# Antibody Fv designs against a putative quinol monooxygenase

The target is a putative quinol monooxygenase from the Klebsiella/Raoultella group.

Target sequence: MGMHVDLLVTLQPREDRVSELHESLLQLREASLAEPGCIDYRLGRAQSPCQKFYLSERWANEQALEKHEGMLHFIEGVQRIEACCLSVEIQKLVWSE

Starting Fv, with heavy (HC) and light (LC) chains each numbered sequentially: VH: QVQLVQSGAEVKKPGSSVKVSCKASGGIISDIQLSWVRQAPGQGLEWMGWINADTDLRNYAQKFQGRVIITADESSNTAYMELNSLKSEDTAVYYCAKIGGFLLDLNDGTSGRQLDIWGQGTMVTVSS VL: DIVLTQTPLSLPVSLGDQASISCRSSQSLESIIGLNALHWYLQKPGQSPKLLIYKTSNRASGVPDRFSGSGSGTDFTLKISRVEAEDLGVYFCSQSDLGTPGTFGAGTKLELK

Structure prediction before any mutation:
Amino acid sequence: MGMHVDLLVTLQPREDRVSELHESLLQLREASLAEPGCIDYRLGRAQSPCQKFYLSERWANEQALEKHEGMLHFIEGVQRIEACCLSVEIQKLVWSE
Amino acid sequence: QVQLVQSGAEVKKPGSSVKVSCKASGGIISDIQLSWVRQAPGQGLEWMGWINADTDLRNYAQKFQGRVIITADESSNTAYMELNSLKSEDTAVYYCAKIGGFLLDLNDGTSGRQLDIWGQGTMVTVSS
Amino acid sequence: DIVLTQTPLSLPVSLGDQASISCRSSQSLESIIGLNALHWYLQKPGQSPKLLIYKTSNRASGVPDRFSGSGSGTDFTLKISRVEAEDLGVYFCSQSDLGTPGTFGAGTKLELK
């Protein structure tokens, strides 16, 4: 059934942490894509002059996302996000067809 | 929804060990994180530790370091908490509880690691 | 370690009263991604604790809207707009994060006068 979990994450980096955040998100993306329950995990960076980053994620179901949240790469990833960001917004959504 | 059913009450002598089980149903134990919490008679709640059964990542409260072992067995869908070198002050009800998902209950895009599903508790009495 | 201080420890009420329970944290619980958050549990006599409010103000499934949570930083409050008999028991605040186990307040016993 269409029980996918779709997330859009918007990240505002601290001015002096943009490169650190970018590297951290690339590492998180790589590890997350290796999870069987991860259907898609895209990292985007706003074009200049905006410094925002975006994650677009699709998980097979709620259980897959819950399992992801217990992974070491997730735990370490969110700690780096906390250190590098001024703000983070996480939204569950339904993509229009 | 996951349900957690714990093993029965135990009476132990000081210096011995106890191993409490927590069987998951309606879900797979490797898909969740479990915490162990105890409550001495007439007292408040005290966190002991947690486990991610899939990665075997564990964390213990400093008070219990060296005395507690938290494990999980995927084949039986069961987690265990073993407490060694028991003392009379270890007399308590021991609970397992599921740590809530990071994003499953979010309406505002933030996360908390609340204990959303609790086992029924296991009374362990330590007496001479 | 974070210490949570609940006040009062005992709260005698009459049915229909408004009740208010305070929880103060020894350190700020602010986090931009929810690495540290405050929750409330209710334990009725002879039962396991049950989640009541998570992340300051979100009601758990099946929790009536007479329960509300609020606060930020170090100061948090649980309110019951009209106490019913089924609300009696011990209320615990708790904090949680990703790196360490959570901690609990000492509890507030809501009881009839």

All structures and binding effects here are computed, and only experiments could confirm them.

## 1. HC D108F

HC D108, in CDR-H3, has no lasting contact with the target. With phenylalanine there, the design scores level with the starting Fv, which remains the incumbent. The ring finds no partner either, which probably explains the tie.

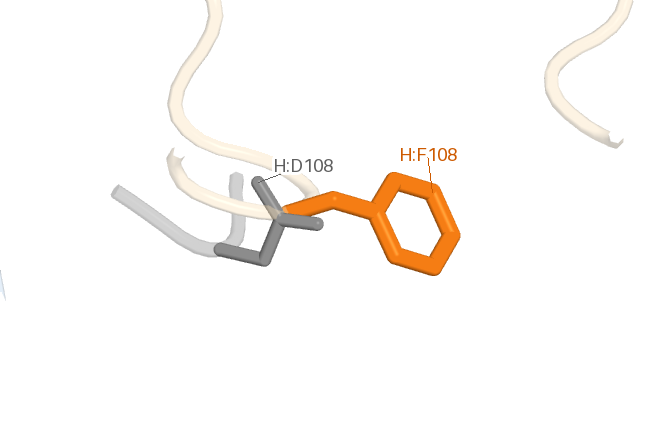
HC D108F, with no target residue near enough to draw; close-ups show old side chains in gray, new ones in orange and target residues in blue. Only one of the repeated predictions is pictured each time, with dashes for its possible hydrogen bonds; a bond that most other predictions lack is treated as absent in the text.

## 2. HC N52Y

In CDR-H2, HC N52 rests against target G70 and hydrogen-bonds to its backbone. The tyrosine design scores above the incumbent and replaces it.

HC Y52 keeps the packing, while HC T55 picks up a hydrogen bond to the G70 backbone. HC L104 reaches target F74 and HC D108 pairs with target K92, though HC K98 loses its salt bridge to target E66. Glycine leaves a helix surface exposed, so a flat ring may cover it better.

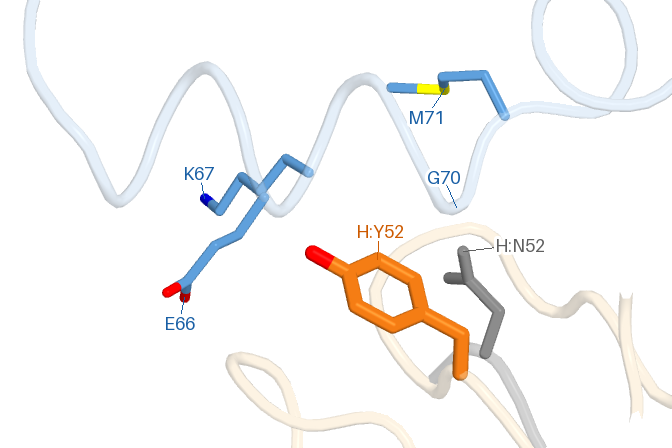
HC N52Y beside target E66, K67, G70 and M71.

## 3. HC Y52W, HC L57N and LC S31N

HC Y52 lies on target G70, HC L57 grazes target G70, L72 and I75, and LC S31 hydrogen-bonds to target E82. Changed together, they score below the incumbent. The complex cannot be modelled reliably, so no single substitution can be blamed.

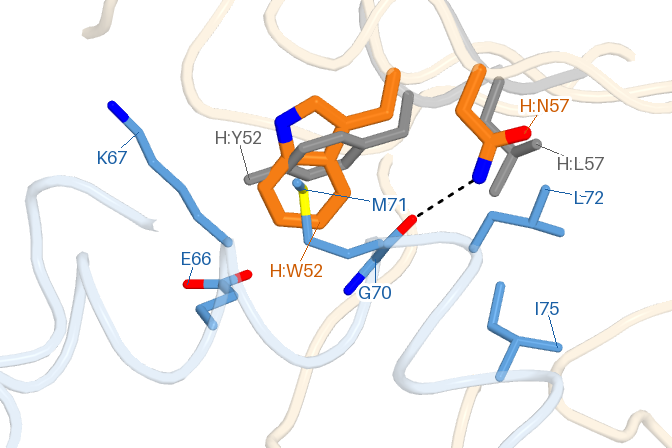
HC Y52W and L57N near target K67, G70, L72 and I75.

## 4. LC S31Y

This substitution alters only LC S31, the CDR-L1 serine bonded to target E82. It scores below the incumbent and yields no trustworthy binding mode. Tyrosine also has a hydroxyl, but carries it on a long, bulky side chain that may not fit here.

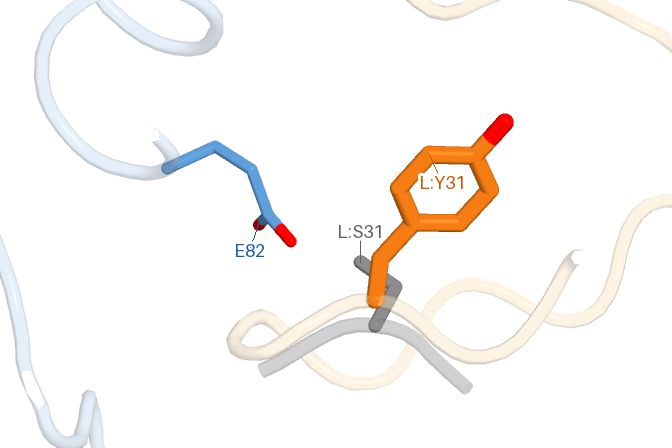
LC S31Y beside target E82.

## 5. HC L57Q

HC L57 only brushes target G70, L72 and I75. Glutamine scores about even, and the incumbent stays. It still skims G70 and L72, suggesting a peripheral position where polarity matters little.

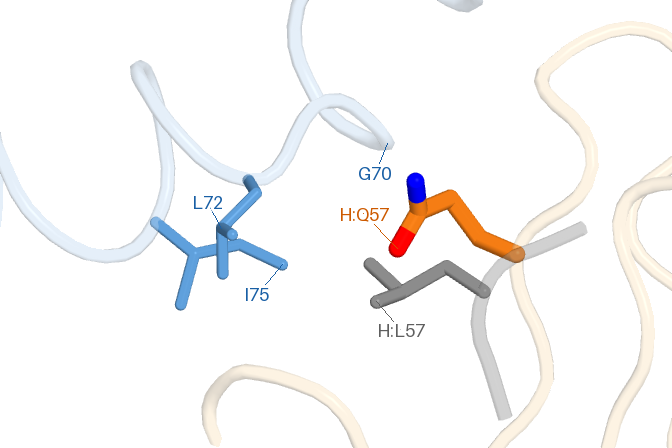
HC L57Q near target G70, L72 and I75.

## 6. HC G100I, HC D108G and LC G99L

Neither glycine, HC G100 in CDR-H3 or LC G99 in CDR-L3, holds a contact, while HC D108 forms a salt bridge with target K92. The combination scores above the incumbent, and all three substitutions carry forward.

The salt bridge disappears, HC I100 makes no steady contact, and LC L99 lightly touches target I75 and Q79. HC F102 trades packing on target L65, E66 and E69 for a backbone hydrogen bond to E69. HC L103 now packs on L65, and HC L57 on target G70. A reseated CDR-H3 may explain the gain, but the credit cannot be divided.

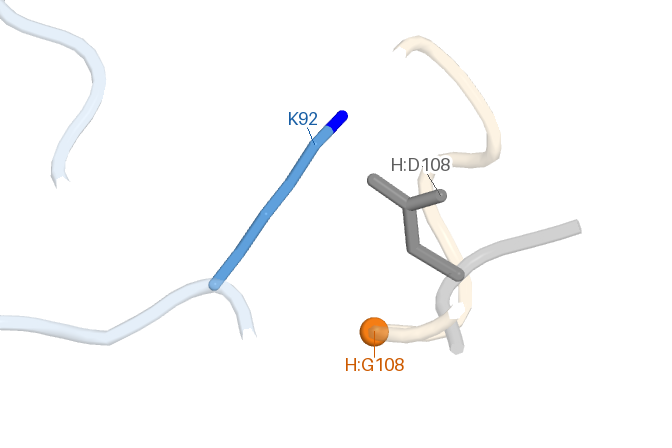
HC D108G beside target K92.

## 7. HC L103F, HC D105G and LC S31T

HC L103 nestles against target L7, L65, E69, F74 and I90, with backbone hydrogen bonds to E69 and K92. The HC D105 backbone also bonds to K92, and LC S31 to target E82. This design scores below the incumbent.

HC F103 retains only E69 and F74, both backbone bonds to K92 vanish, and LC T31 touches E82 without a hydrogen bond. A looser CDR-H3 is a plausible cause, though no substitution is isolated.

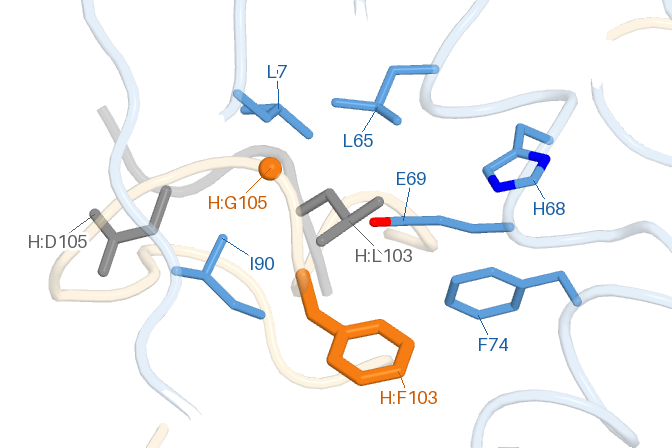
HC L103F and D105G among target L7, L65, E69, F74 and I90.

## 8. HC L106A, LC S31P and LC L98I

HC L106 grazes target E62, LC S31 bonds to target E82, and LC L98 packs on target I75 and V78. The result scores on a par with the incumbent and is not adopted.

HC A106 and LC P31 make no steady contacts, while LC I98 adds target F74. LC I32 gives up E82 and L86 on the target but gains a backbone-to-backbone hydrogen bond with V88. The serine's bond thus seems dispensable, at least in this combination.

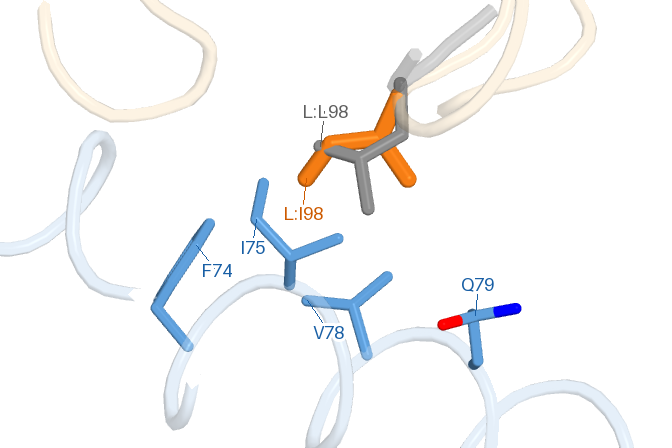
LC L98I beside target F74, I75, V78 and Q79.

## 9. LC I32V

LC I32, in CDR-L1, packs on target E82, C85, L86, S87 and V88, where a helix gives way to a strand, and its backbone bonds to E82. One methylene shorter, valine scores above the incumbent and takes over.

LC V32 keeps all those contacts. Farther away, HC Y52 leaves target E69, packs on E66, and hydrogen-bonds to Q63 and the K67 backbone. HC L103 loses target I90, and LC L98 loses target V78. The smaller side chain may let the Fv settle differently, but the local contacts do not explain the gain.

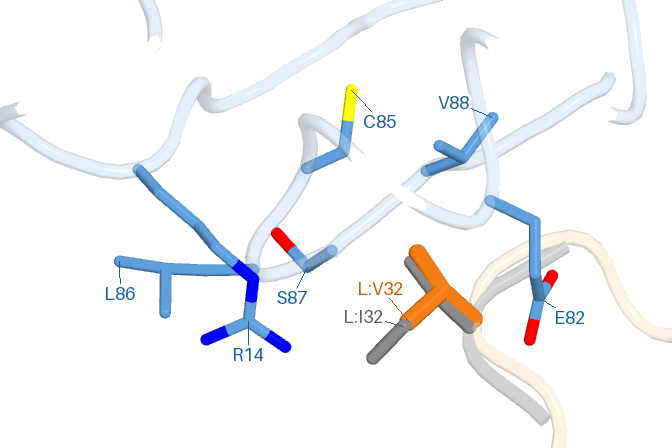
LC I32V among target E82, C85, L86, S87 and V88.

## 10. LC I33F

LC I33 sits on target V78, V88 and I90, with a backbone hydrogen bond to E82. Phenylalanine scores far below the incumbent.

The ring adds packing on target I81 and E82, but the backbone bond goes and the Fv shifts. HC Q33 loses its hydrogen bonds to target E66 and E69, and new salt bridges to target E66 and K67 do not make up the difference. The ring is probably too large to fit without displacing the binder.

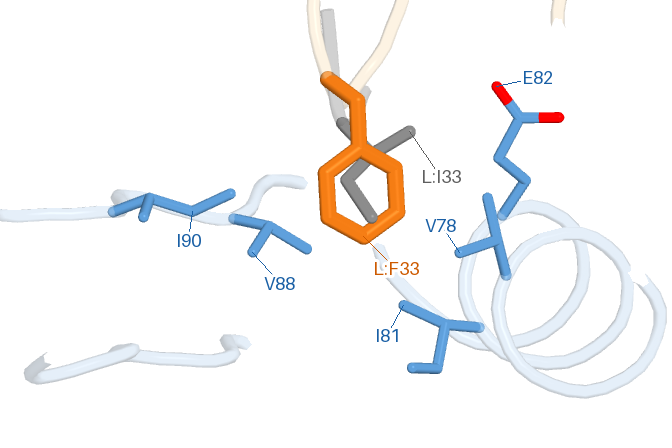
LC I33F among target V78, I81, E82, V88 and I90.

## 11. HC L103P

HC L103 packs on target L65 and F74, and its backbone bonds to target E69 and K92. With proline, the design scores far below the incumbent.

HC P103 holds none of these contacts, the Fv moves, and HC Q33 loses both hydrogen bonds. Proline lacks an amide hydrogen and restricts the backbone, which likely disrupts the bonding just as leucine's hydrophobic reach is removed.

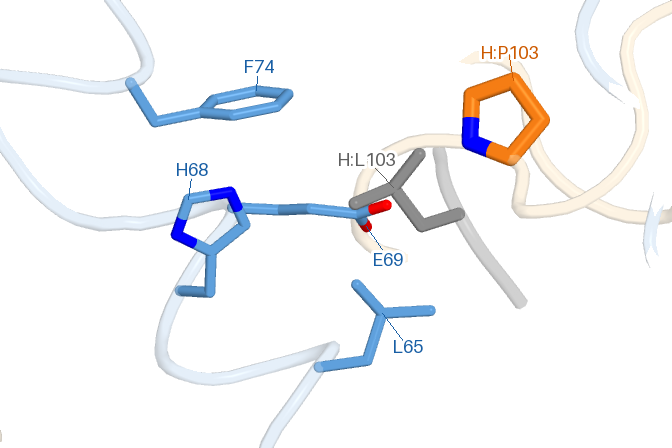
HC L103P near target L65, H68, E69 and F74.

## 12. LC L98P

In the incumbent, LC L98 leans on target F74. The proline version scores lower. LC P98 has no stable contact, HC F102 also comes off F74, and HC Y52 loses its bond to target Q63. Proline may be too short, or may bend CDR-L3 unfavorably.

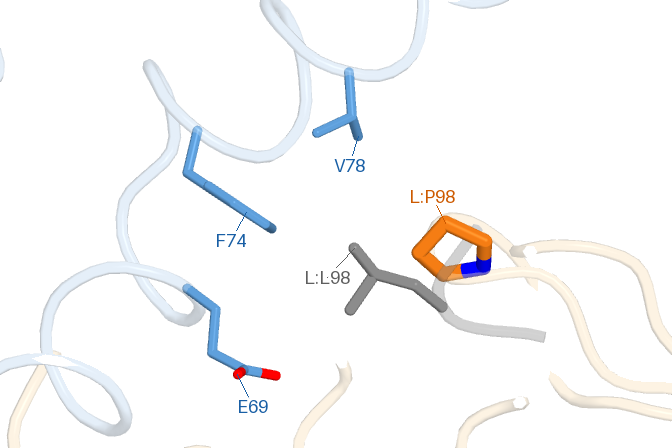
LC L98P near target E69, F74 and V78.

## 13. HC T55S, HC L104F and LC I33F

HC T55 packs on target K67, G70 and M71 and bonds to the G70 backbone. HC L104 covers target E62, L65 and E66, while LC I33 sits on target V78, V88 and I90. Together the substitutions score below the incumbent.

HC S55 keeps only the hydrogen bond, and HC F104 moves to target E69 and F74. The Fv shifts and HC Q33 loses its bonds, as with LC I33F alone, making that substitution the likeliest culprit.

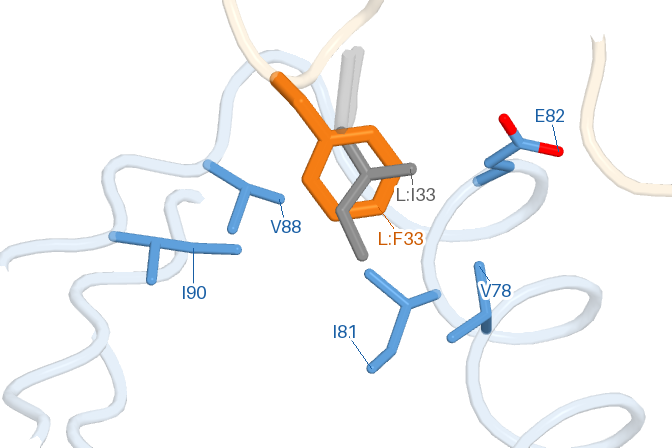
LC I33F with target V78, I81, E82, V88 and I90.

## 14. LC V32T

LC V32 contacts target E82 and the stretch from C85 to V88. Threonine has nearly the same shape, yet scores far below the incumbent, with no dependable model of the complex. Swapping a methyl for a hydroxyl probably puts a polar group where the target favors a nonpolar one.

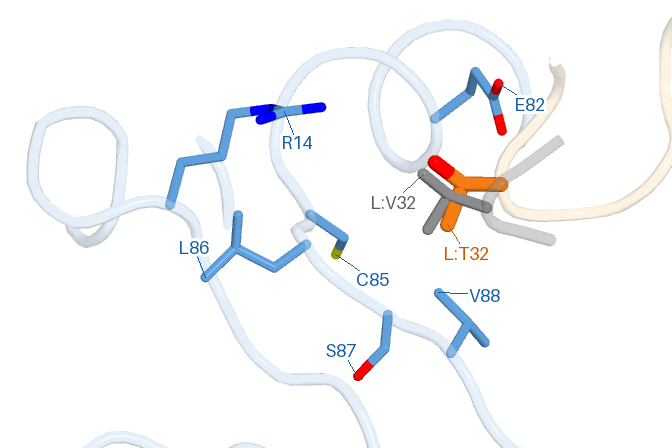
LC V32T among target E82, C85, L86, S87 and V88.

## 15. HC L57F

HC L57 now rests on target G70. Phenylalanine scores much the same, leaving the incumbent in place. The ring packs on target I75 instead, apparently an even trade at a position that also tolerates glutamine.

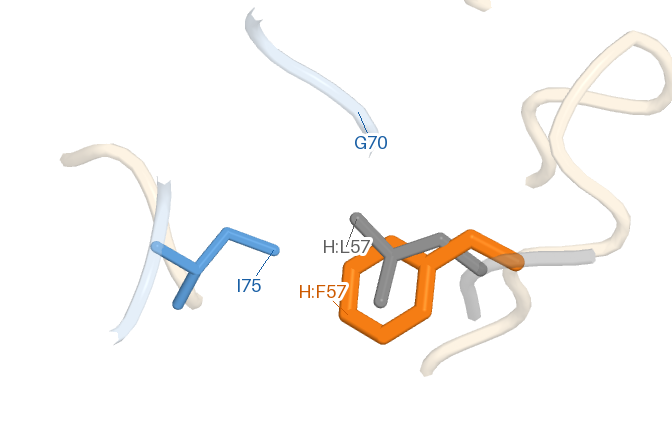
HC L57F near target G70 and I75.

## 16. LC L98Y

Tyrosine replaces LC L98, whose packing partner is target F74. The design scores below the incumbent.

LC Y98 reaches target F74, I75 and V78, but HC Y52 loses its packing on target E66 and its bonds to Q63 and K67. Since proline also costs the Q63 bond, the shape of this residue may influence how the heavy chain sits.

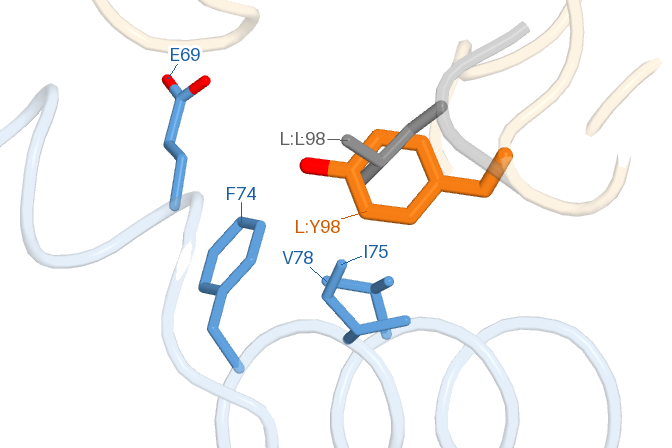
LC L98Y beside target E69, F74, I75 and V78.

## 17. LC V32S

Serine takes the place of LC V32, which packs on target E82 and C85 through V88. It scores far below the incumbent, and no credible binding mode emerges. Together with threonine, this suggests that the site needs a hydrophobic side chain.

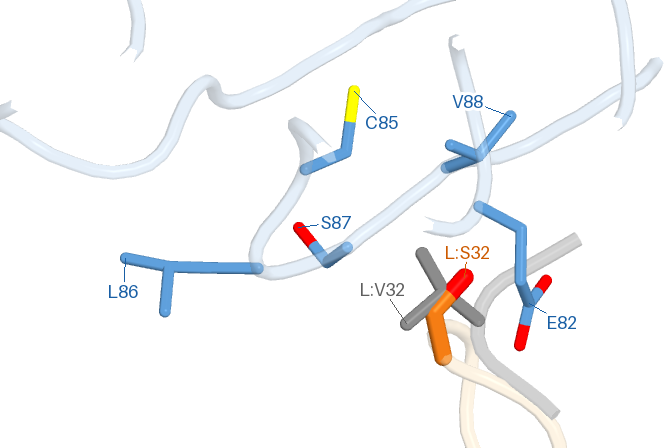
LC V32S laid onto the incumbent's pose, with target E82, C85, L86, S87 and V88.

## 18. HC L104Y

HC L104 lies along target E62, L65 and E66. With tyrosine, the design scores below the incumbent.

HC Y104 merely grazes target E62 and K92. HC F102 and HC T110 lose target I90, and HC L103 loses its backbone bond to K92. The larger ring seems to fit poorly against the helix and unsettle the loop.

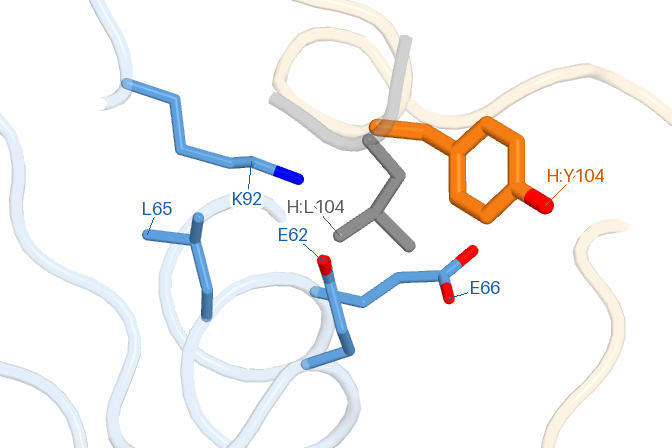
HC L104Y near target E62, L65, E66 and K92.

## What the predictions favor

The best is design 9, carrying HC N52Y, G100I and D108G with LC I32V and G99L. It scores far above the starting Fv, and its predicted interface is moderately confident.

Final sequence: VH: QVQLVQSGAEVKKPGSSVKVSCKASGGIISDIQLSWVRQAPGQGLEWMGWIYADTDLRNYAQKFQGRVIITADESSNTAYMELNSLKSEDTAVYYCAKIIGFLLDLNGGTSGRQLDIWGQGTMVTVSS VL: DIVLTQTPLSLPVSLGDQASISCRSSQSLESVIGLNALHWYLQKPGQSPKLLIYKTSNRASGVPDRFSGSGSGTDFTLKISRVEAEDLGVYFCSQSDLLTPGTFGAGTKLELK

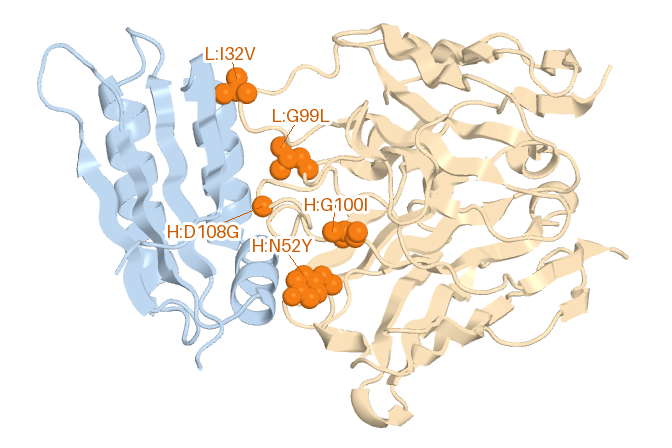
The final complex, with the target in pale blue, the binder in pale orange and side chains changed from the start as orange spheres.

The predictions favor compact aliphatic residues on the target's hydrophobic surface. In CDR-L1, that means valine at LC 32 against target C85 to V88 and isoleucine at LC 33 against target V78, V88 and I90, both with backbone bonds to E82. Leucine suits HC 103 and HC 104 around target L65, and LC 98 on target F74. HC 103 also supplies backbone bonds to target E69 and K92.

Over target G70, tyrosine is favored at HC 52, alongside polar contacts from HC Q33 to target E66 and E69, HC D54 to target K67, and HC T55 to the G70 backbone. HC 57 is permissive, and a charge at HC 108 appears unnecessary.

The substitutions to avoid are small polar residues at LC 32, proline at HC 103 or LC 98, and the aromatics tried at LC 31, LC 33, LC 98 and HC 104. Even when a larger side chain touches more of the target, predicted binding can fall as contacts elsewhere are lost.